Researcher: The target is a chorismate mutase from Alphaproteobacteria, with this sequence: MTECRDLAEVRRNIDRLDEAIVGLLAERAGFVSQAARFKDEEQAVVVPERIEAIISRVRHLATDRGCDADLMEALYRGMIDAFIAYERGVWRAAHPKR

The starting binder is an antibody Fv, numbered sequentially along each chain: VH: EVQLVESGGGLVQPGGSLRLSCATSGFTFSAFDMSWVRQPPGKALEWLGFIRLKLKGETTEYSASVKGRFSISRDNSQSILYLQMNTLRAEDSATYYCARNYHTLEAMDYWGQGTSVTVSS VL: DIVMTQSPSSLAVSAGEKVTMSCKSSQSLYKSSKLAELLAWYQQKPGQSPKLLIYWADLRYSGVPDRFTGSGSGTDFTLTINGVQAEDLAVYYCKQSLSGTTFGGGTKLELK

A model of the two together, with the target as the first chain:
């Protein structure tokens, strides 16, 4: 990790990373959209066991990279909640009589 | 295995104080909002308040019935939730439960066994 | 403050019967950012802590038998037990989480 000289340099590096993060999140949204079509009932969109499996994995990934796992868990729980709402919208559009 | 265990209940005189503890295990305590709920004998459940997770600043909210008299705190290093009850009244007699808030579900998915508080002269 | 009203306060049925119980809120519980009604149902058997049955008005929590069905929207919600069993003897509470948290007064289910 490069030691930044000032706040402007820090912000340029954050801006660069945000571009990569948005790209990955857009790709993730695409797969979340696809998941909706494999689900017969709306209740299948919310799967607590899957959520906890994701959290366990990302905590492990965070630790491997020397990142605070508690921070990563909190970020991922917020992201998962947003994607669940997104997936419900996709599911309902595909199942309008529900 | 997620576990919540309340303790610290007992008999106390009106106007007295009591601190309840909720020891937790089996989950990342600091990542969850936590609630206190009480139930007087033979009566309905009453939510008392909650404390937010560490990343959201551990801010609290309370029901009107206990605001100003009760305070909720947490020790994330020991995974313990606390309820400080001051200026106790007879109507505070109840079983007190702690519960984990599962934000995705907007519901309390794990509850302790409860600890009994009796306020009597 | 959101007021939650449950009815009836108690009912008695024979095993195998279908039962319904009502929960009404003083204002809509719909949250558009979640596409969900923020209404949950809890079961409390005698001498036990409450257990989550239904969240978001109509989604069953893990392990809850499919004889339990939640329904409703806005301000009017129903819990249905289709084929009551002896182990279903309990008090049932609805709870809103849109603004703070408020439980209803409960509906006690008894077997004849």
């Amino acid at each position: 990790m490069t030691e930044c000289r000032d706040l402007a340099e820090v912000r340029r590096n954050i801006d660069r990373l945000d571009e990569a993060i948005v790209g990955l999140l857009a790709e993730r949204a695409g797969f979340v959209s696809q998941a909706a079509r494999f689900k017969d009932e709306e209740q299948a969109v919310v799967v607590p066991e899957r959520i906890e499996a994701i959290i366990s994995r990302v905590r492990h990934l965070a630790t491997d990279r020397g990142c605070d796992a508690d921070l990563m868990e909190a970020l991922y729980r917020g992201m998962i909640d947003a994607f669940i709402a997104y997936e419900r919208g996709v599911w309902r559009a595909a199942h309008p009589k529900r | 295995e997620v576990q919540l265990v309340e303790s610290g209940g007992g008999l106390v005189q009106p106007g007295g104080s009591l601190r309840l503890s909720c020891a937790t295990s089996g989950f990342t305590f600091s990542a969850f909002d936590m609630s206190w709920v009480r139930q007087p004998p033979g009566k309905a459940l009453e939510w008392l308040g909650f404390i937010r997770l560490k990343l959201k600043g551990e801010t609290t909210e309370y029901s009107a019935s206990v605001k100003g008299r009760f305070s909720i705190s947490r020790d994330n290093s020991q995974s313990i939730l606390y309820l400080q009850m001051n200026t106790l009244r007879a109507e505070d007699s109840a079983t007190y439960y702690c519960a984990r808030n599962y934000h995705t579900l907007e519901a309390m998915d794990y509850w302790g066994q409860g600890t009994s508080v009796t306020v009597s002269s | 403050d959101i007021v939650m009203t449950q009815s009836p306060s108690s009912l008695a049925v024979s095993a195998g019967e279908k039962v319904t119980m009502s929960c009404k809120s003083s204002q809509s519980l719909y949250k558009s950012s979640k596409l969900a009604e923020l209404l949950a149902w809890y079961q409390q058997k005698p001498g036990q802590s409450p257990k989550l049955l239904i969240y978001w008005a109509d989604l069953r929590y893990s392990g809850v038998p499919d004889r339990f069905t939640g329904s409703g929207s806005g301000t009017d919600f129903t819990l249905t037990i289709n084929g009551v069993q002896a182990e279903d003897l309990a008090v049932y509470y609805c709870k809103q989480s849109l603004s703070g948290t408020t439980f209803g007064g409960g509906t006690k289910l008894e077997l004849k």

How does it sit on the target?

Modeller: Every structure and outcome here comes from computational prediction, with no assay behind it. In CDR-H1, VH T28 and A31 lie against target E73, and VH F32 against target R77. VH L55 in CDR-H2 covers target L71 and A74. From CDR-H3, VH Y102 hydrogen-bonds to target E52, VH H103 and T104 hydrogen-bond to target D81, and VH L105 rests on target P48.

The backbone of VL L35 hydrogen-bonds to target R88 and R92. VL Y55 and W56 meet target V46, a loop residue in a mostly helical site, with the tryptophan extending to target I84 and R88. VL L59 touches target Q43, and VL S62 hydrogen-bonds to target E49.

Researcher: What happens with VH S30->H and A31->M, both in CDR-H1?

Modeller: This variant is predicted to bind more tightly. The serine only grazes target D70, whereas histidine lies against it and makes a hydrogen bond. Methionine keeps alanine's contact with target E73 and adds D70 and A74. VH L55 shifts from target A74 toward D70, and VH F32 loses its packing with target R77. The longer side chains probably cover this helix better, though their contributions can't be separated. Both are kept in the reference, the best design so far, against which each new variant is judged.

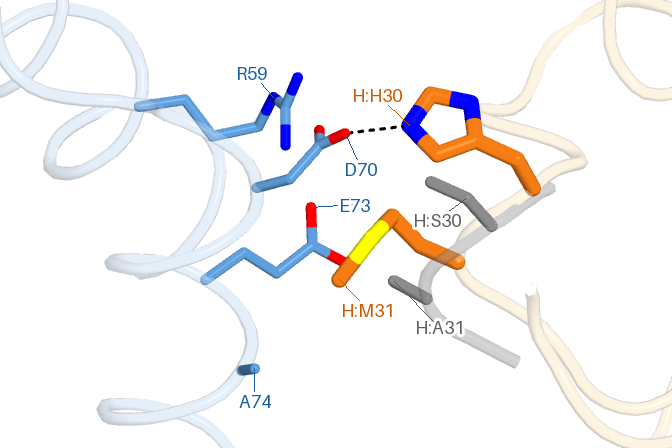
VH S30->H and A31->M beside target R59, D70, E73 and A74, with old side chains gray, new ones orange and target residues blue. In every panel, a dashed line is a polar contact in that particular model; the discussion ignores those that don't recur across predictions.

Researcher: And VL Y55->E in the framework, with VL R60->G in CDR-L2?

Modeller: The pair is less likely to bind, by the model. Glutamate gives up the tyrosine's contact with target V46, and a charged group is a poor partner for valine. In the reference, VL R60 hydrogen-bonds to target Q43, which glycine hardly reaches. Either loss could matter, and neither mutation is kept.

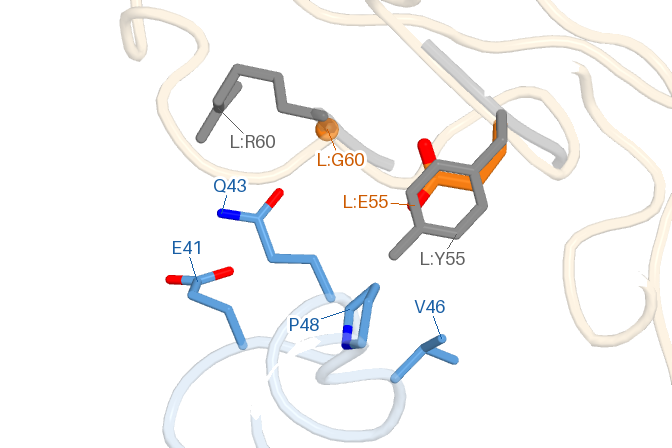
VL Y55->E and R60->G with target E41, Q43, V46 and P48.

Researcher: What about VH T28->Y and M31->N in CDR-H1, plus VH Y102->S in CDR-H3?

Modeller: The model finds this far less likely to bind. It cannot place the antibody reliably, so the new contacts are unknown. Removing the methionine that spans target D70, E73 and A74, along with the tyrosine that holds target E52, plausibly weakens two patches at once.

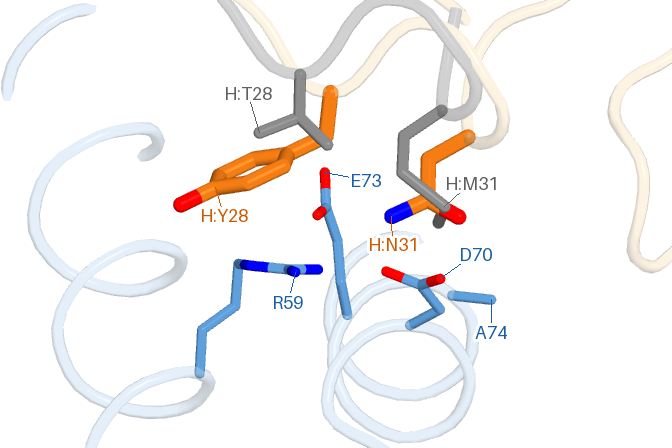
VH T28->Y and M31->N with target R59, D70, E73 and A74.

Researcher: How does VH Y102->K fare with VL K34->D in CDR-L1?

Modeller: Binding becomes much less likely, by the model, again without a trustworthy pose. The tyrosine that meets target E52 is gone, and the charge is reversed at VL 34, which lies loosely beside target D81, A85 and R88 in the reference. The cost can't be assigned to either mutation.

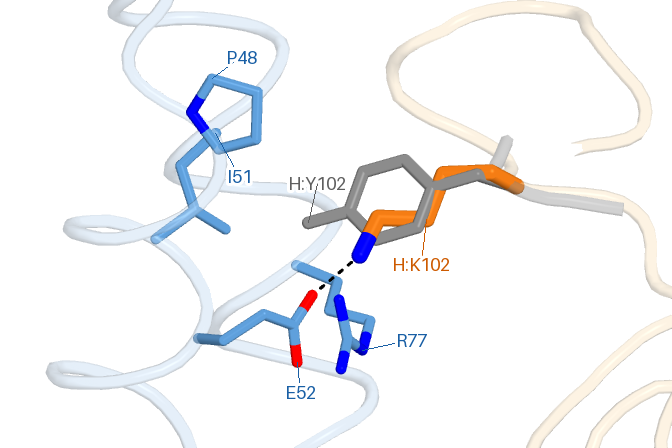
VH Y102->K with target P48, I51, E52 and R77.

Researcher: What do VH T28->I and VL Y55->F do?

Modeller: Together they give tighter predicted binding. Threonine only brushes target R59, while isoleucine settles against it, plausibly using the nonpolar stretch of the arginine side chain. Phenylalanine keeps the contact with target V46, so that contact needs no hydroxyl. The visible gain is at VH 28, but neither mutation is tested alone. This variant becomes the reference.

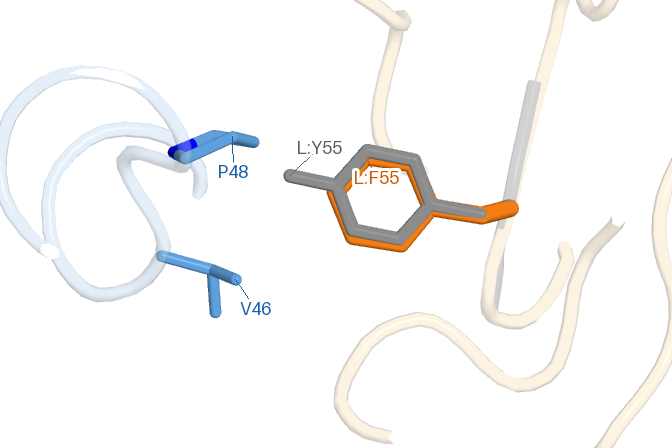
VL Y55->F beside target V46 and P48.

Researcher: From there, what about VL L35->K in CDR-L1 and VL L59->H in CDR-L2?

Modeller: That variant is predicted to bind more weakly and is dropped. Lysine retains the backbone hydrogen bond to target R88, but loses leucine's packing there and the backbone bond to target R92. A positive side chain probably sits poorly beside these arginines. Histidine at VL 59 touches target Q43 as leucine does.

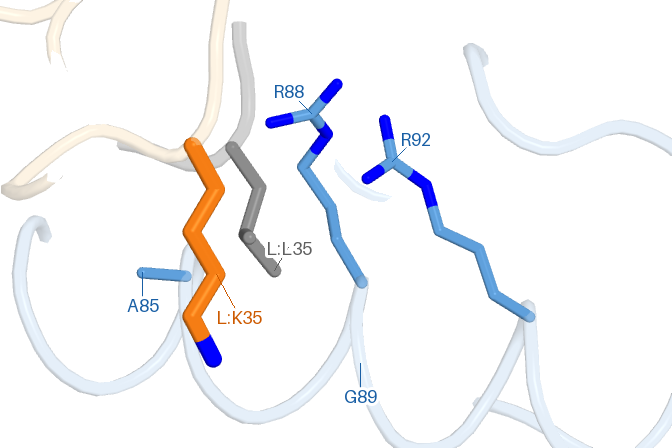
VL L35->K with target A85, R88, G89 and R92.

Researcher: Suppose VH Y102->K comes with VL D58->N in CDR-L2.

Modeller: Predicted binding is far weaker. Lysine forms a salt bridge with target E52, but also sits close to the positive target R77. The tyrosine's packing disappears, and VH L105 comes off target P48. VL 58 only skims target Q43 either way. Repulsion and lost packing seem to outweigh the new bridge.

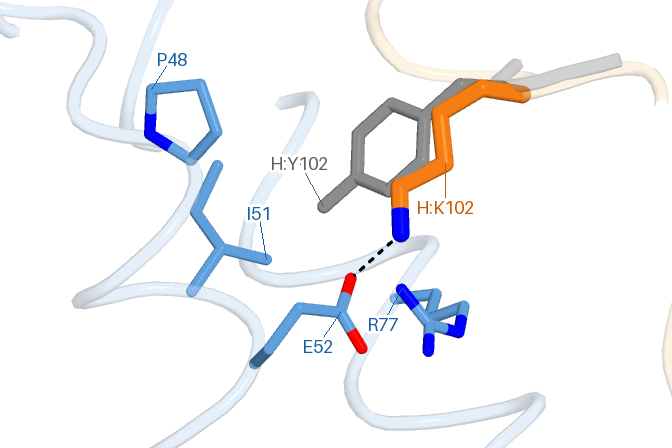
VH Y102->K among target P48, I51, E52 and R77.

Researcher: And VH Y102->R and L105->F in CDR-H3, with VL R60->F?

Modeller: This too is predicted to bind much more weakly. Arginine shares lysine's difficulty, pairing with target E52 while approaching target R77. Phenylalanine at VH 105 keeps target P48 and adds I51, and VL 60 retains its backbone hydrogen bond to target Q43. With those contacts preserved, VH 102 is the likeliest source of the loss.

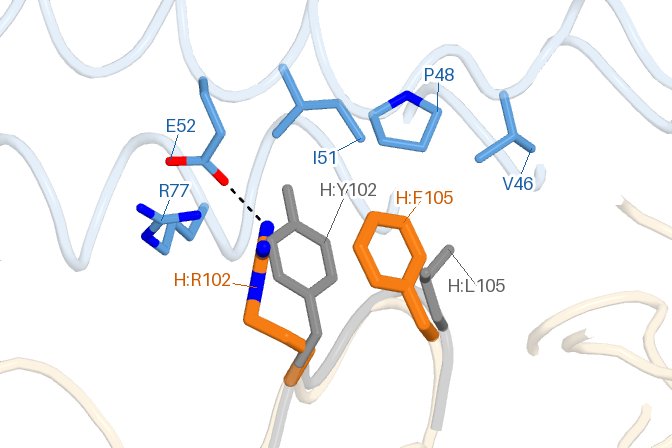
VH Y102->R and L105->F with target V46, P48, I51, E52 and R77.

Researcher: What about the opposite charge, VH Y102->D, with VL D58->N?

Modeller: By the model, it is less likely to bind than the reference. Aspartate replaces the tyrosine's hydrogen bond and packing with a negative charge near target E52. VL 58 remains marginal, while VL K34 gains a salt bridge with target D81. The drop is milder than with lysine alongside the same VL mutation, but with target E52 and R77 both nearby, either charge meets a like one.

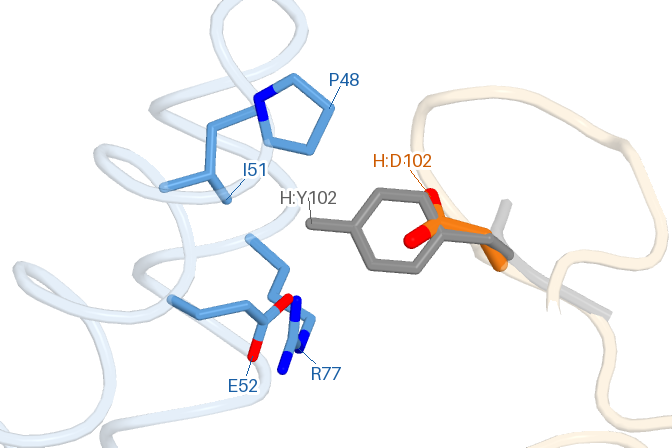
VH Y102->D with target P48, I51, E52 and R77.

Researcher: How about VH L55->N in CDR-H2 with VH Y102->W?

Modeller: The model predicts a large loss of binding strength. Tryptophan lies across target P48, I51 and E52, but lacks the tyrosine's hydrogen bond. Asparagine loses leucine's close contact with target D70. VH L105 also leaves target P48, and VL L35 loses its bond to target R92 while gaining contact with A85. The bulkier ring may disturb the fit, though the asparagine could share the blame.

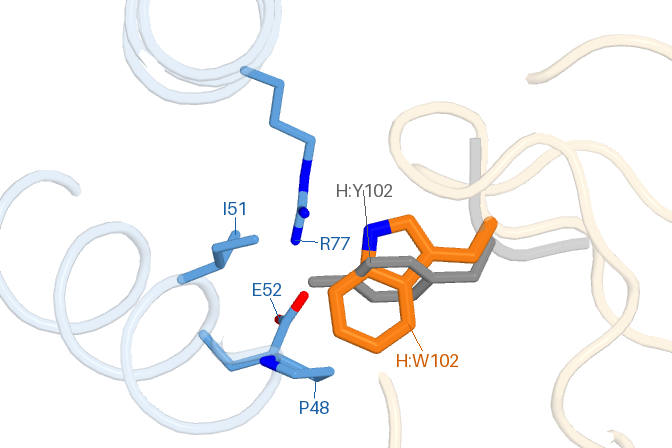
VH Y102->W beside target P48, I51, E52 and R77.

Researcher: What follows from VH I28->E and Y102->H, with VL S33->W in CDR-L1?

Modeller: The variant is predicted to bind more weakly. Glutamate stays against target R59 and adds a salt bridge, while VL 33 scarcely meets target A85 before or after. Histidine preserves the hydrogen bond to target E52 but not the packing. Taken with the tryptophan variant, this suggests that tyrosine suits VH 102 because it supplies both without a charge.

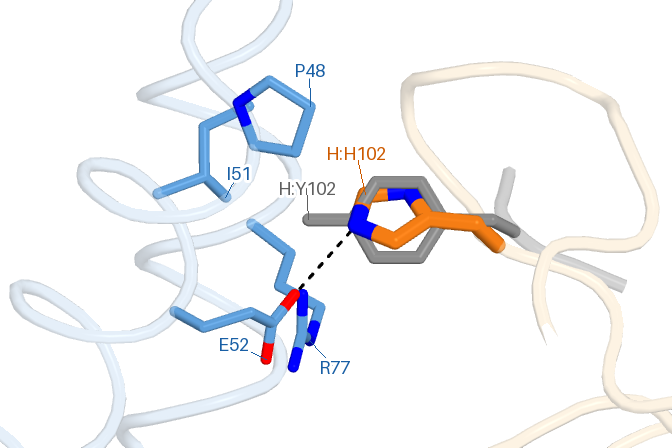
VH Y102->H with target P48, I51, E52 and R77.

Researcher: And VH I28->F, with VL A36->F in CDR-L1 and the reversion VL F55->Y?

Modeller: That combination is far less likely to bind, by the model. VH 28 still lies on target R59, VL 55 still covers target V46, and VL 36 stays at the fringe of target R88. VH L105 loses target P48, but the contacts don't really explain so large a drop.

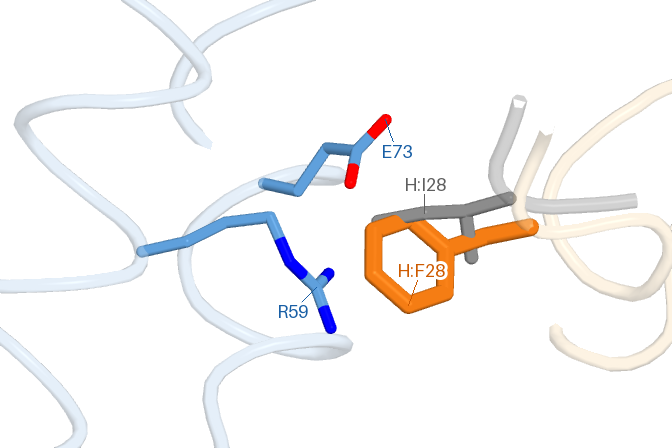
VH I28->F beside target R59 and E73.

Researcher: What about VH H30->T and F32->S in CDR-H1?

Modeller: They are predicted to weaken binding sharply. Threonine has neither histidine's hydrogen bond nor its packing with target D70. Serine loses the phenylalanine's faint contact with target R77, and VH L105 again leaves target P48. The phenylalanine might also support the loop's shape, so the loss need not come from VH 30 alone.

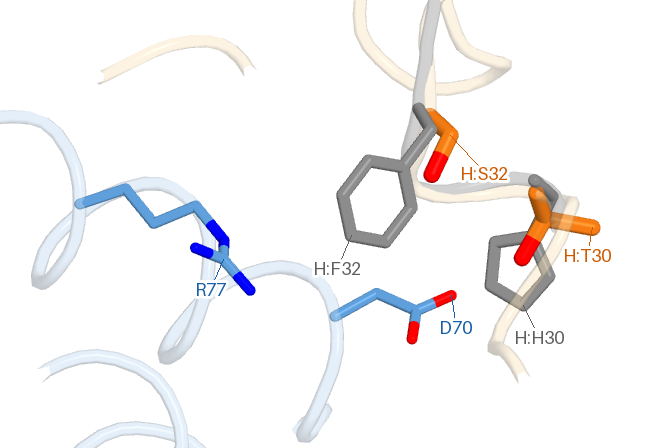
VH H30->T and F32->S with target D70 and R77.

Researcher: How do VH H103->E and T104->R in CDR-H3 fare?

Modeller: They make binding much less likely, by the model, and no dependable pose emerges. In the reference, VH H103 only grazes target D81, but VH T104 hydrogen-bonds to it and fits against it and target I51. Arginine may be too long for that space, and glutamate may be repelled by the aspartate.

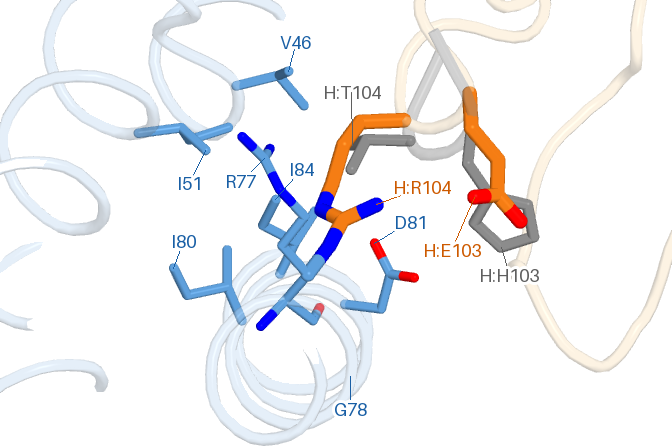
VH H103->E and T104->R with target residues including I51, R77, D81 and I84.

Researcher: What happens with VH H30->S, L55->F and H103->N?

Modeller: Predicted binding is about unchanged, so the reference stays. Serine surrenders the hydrogen bond and packing with target D70, and asparagine loses a marginal contact with target D81. Meanwhile, phenylalanine at VH 55 spreads over target D70, L71 and A74, where leucine covers only D70. That broader contact may compensate for the missing VH H30.

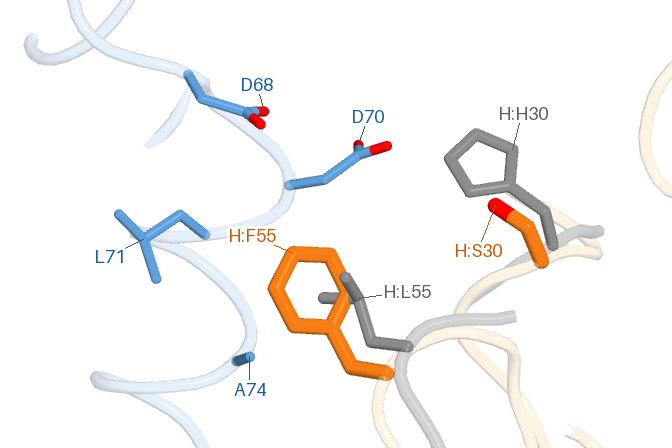
VH H30->S and L55->F with target D68, D70, L71 and A74.

Researcher: And VH I28->Q with H30->Y?

Modeller: This one is predicted to bind far more weakly. Glutamine lets go of target R59, and tyrosine abandons target D70, merely brushing R59. VL D58 gains salt bridges with target R88 and R92, and VL L59 reaches target E42, but backbone bonds from VL L35 to target R92 and VL R60 to target Q43 vanish. The antibody appears to shift as CDR-H1 loses its hold.

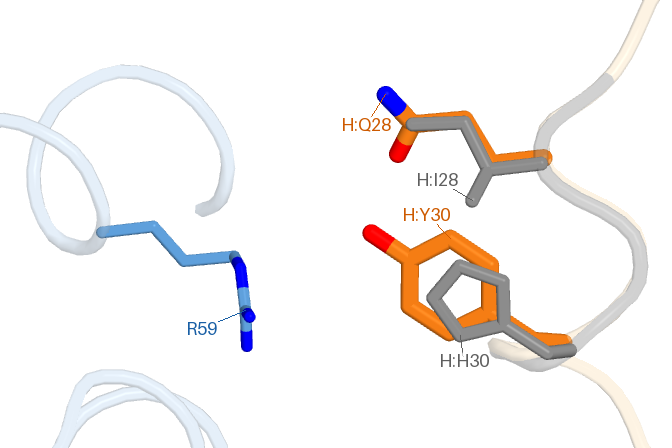
VH I28->Q and H30->Y near target R59, with the old binder laid onto the new pose.

Researcher: What about VH M108->F in CDR-H3, with VL W56->D and L59->N in CDR-L2?

Modeller: The variant is more likely to bind, by the model, and becomes the reference. Aspartate exchanges tryptophan's packing against target V46, I84 and R88 for a salt bridge with R88. Asparagine keeps the contact with target Q43, which VL D58 now touches and hydrogen-bonds as VL R60 loses its backbone bond there. The backbone bond to target R88 passes from VL L35 to K34. Charge pairing plausibly helps, but no mutation is isolated. VH 108 has no steady target contact in either form, yet could act indirectly.

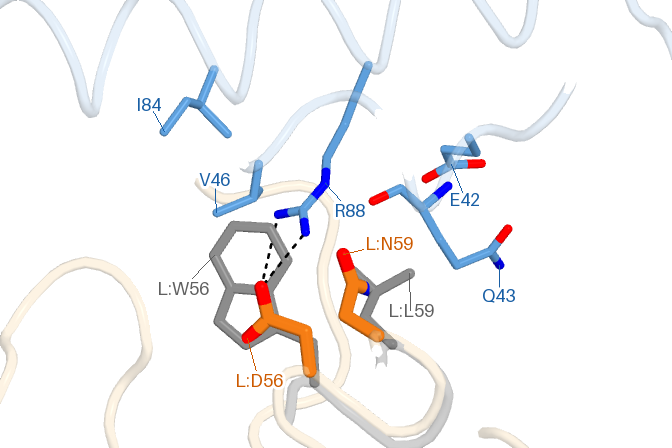
VL W56->D and L59->N with target E42, Q43, V46, I84 and R88.

Researcher: Which design is best overall?

Modeller: That one, which carries VH T28->I, S30->H, A31->M and M108->F, with VL Y55->F, W56->D and L59->N. By the model, it is far more likely to bind than the start, and its interface is confidently predicted. Its sequence is: VH: EVQLVESGGGLVQPGGSLRLSCATSGFIFHMFDMSWVRQPPGKALEWLGFIRLKLKGETTEYSASVKGRFSISRDNSQSILYLQMNTLRAEDSATYYCARNYHTLEAFDYWGQGTSVTVSS VL: DIVMTQSPSSLAVSAGEKVTMSCKSSQSLYKSSKLAELLAWYQQKPGQSPKLLIFDADNRYSGVPDRFTGSGSGTDFTLTINGVQAEDLAVYYCKQSLSGTTFGGGTKLELK

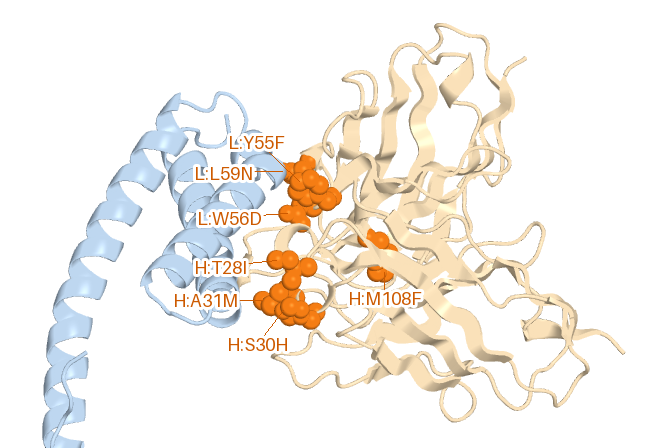
The whole final complex, with the target pale blue, the binder pale orange and side chains that differ from the start as orange spheres.

Researcher: So what does this target want from a binder?

Modeller: Because the mutations come in groups, preferences at single positions are inferences. In CDR-H3, the predictions favor tyrosine at VH 102 to both pack and hydrogen-bond with target E52, a small hydrogen-bonding threonine at VH 104 for target D81, and a nonpolar VH 105 over target P48. They also favor isoleucine at VH 28 against target R59, and good coverage around target D70 and E73 from histidine at VH 30, methionine at VH 31 and a hydrophobic VH 55.

On VL, they favor an aromatic ring at 55 for target V46, leucine at 35 and aspartate at 56 beside target R88, and polar residues at 58 and 59 around target Q43. They argue against either charge at VH 102, a long charged residue at VH 104, lysine at VL 35, glutamate at VL 55, and giving up contact with target D70 without compensation. A salt bridge looks worthwhile only when neighbouring charges and the remaining packing suit it.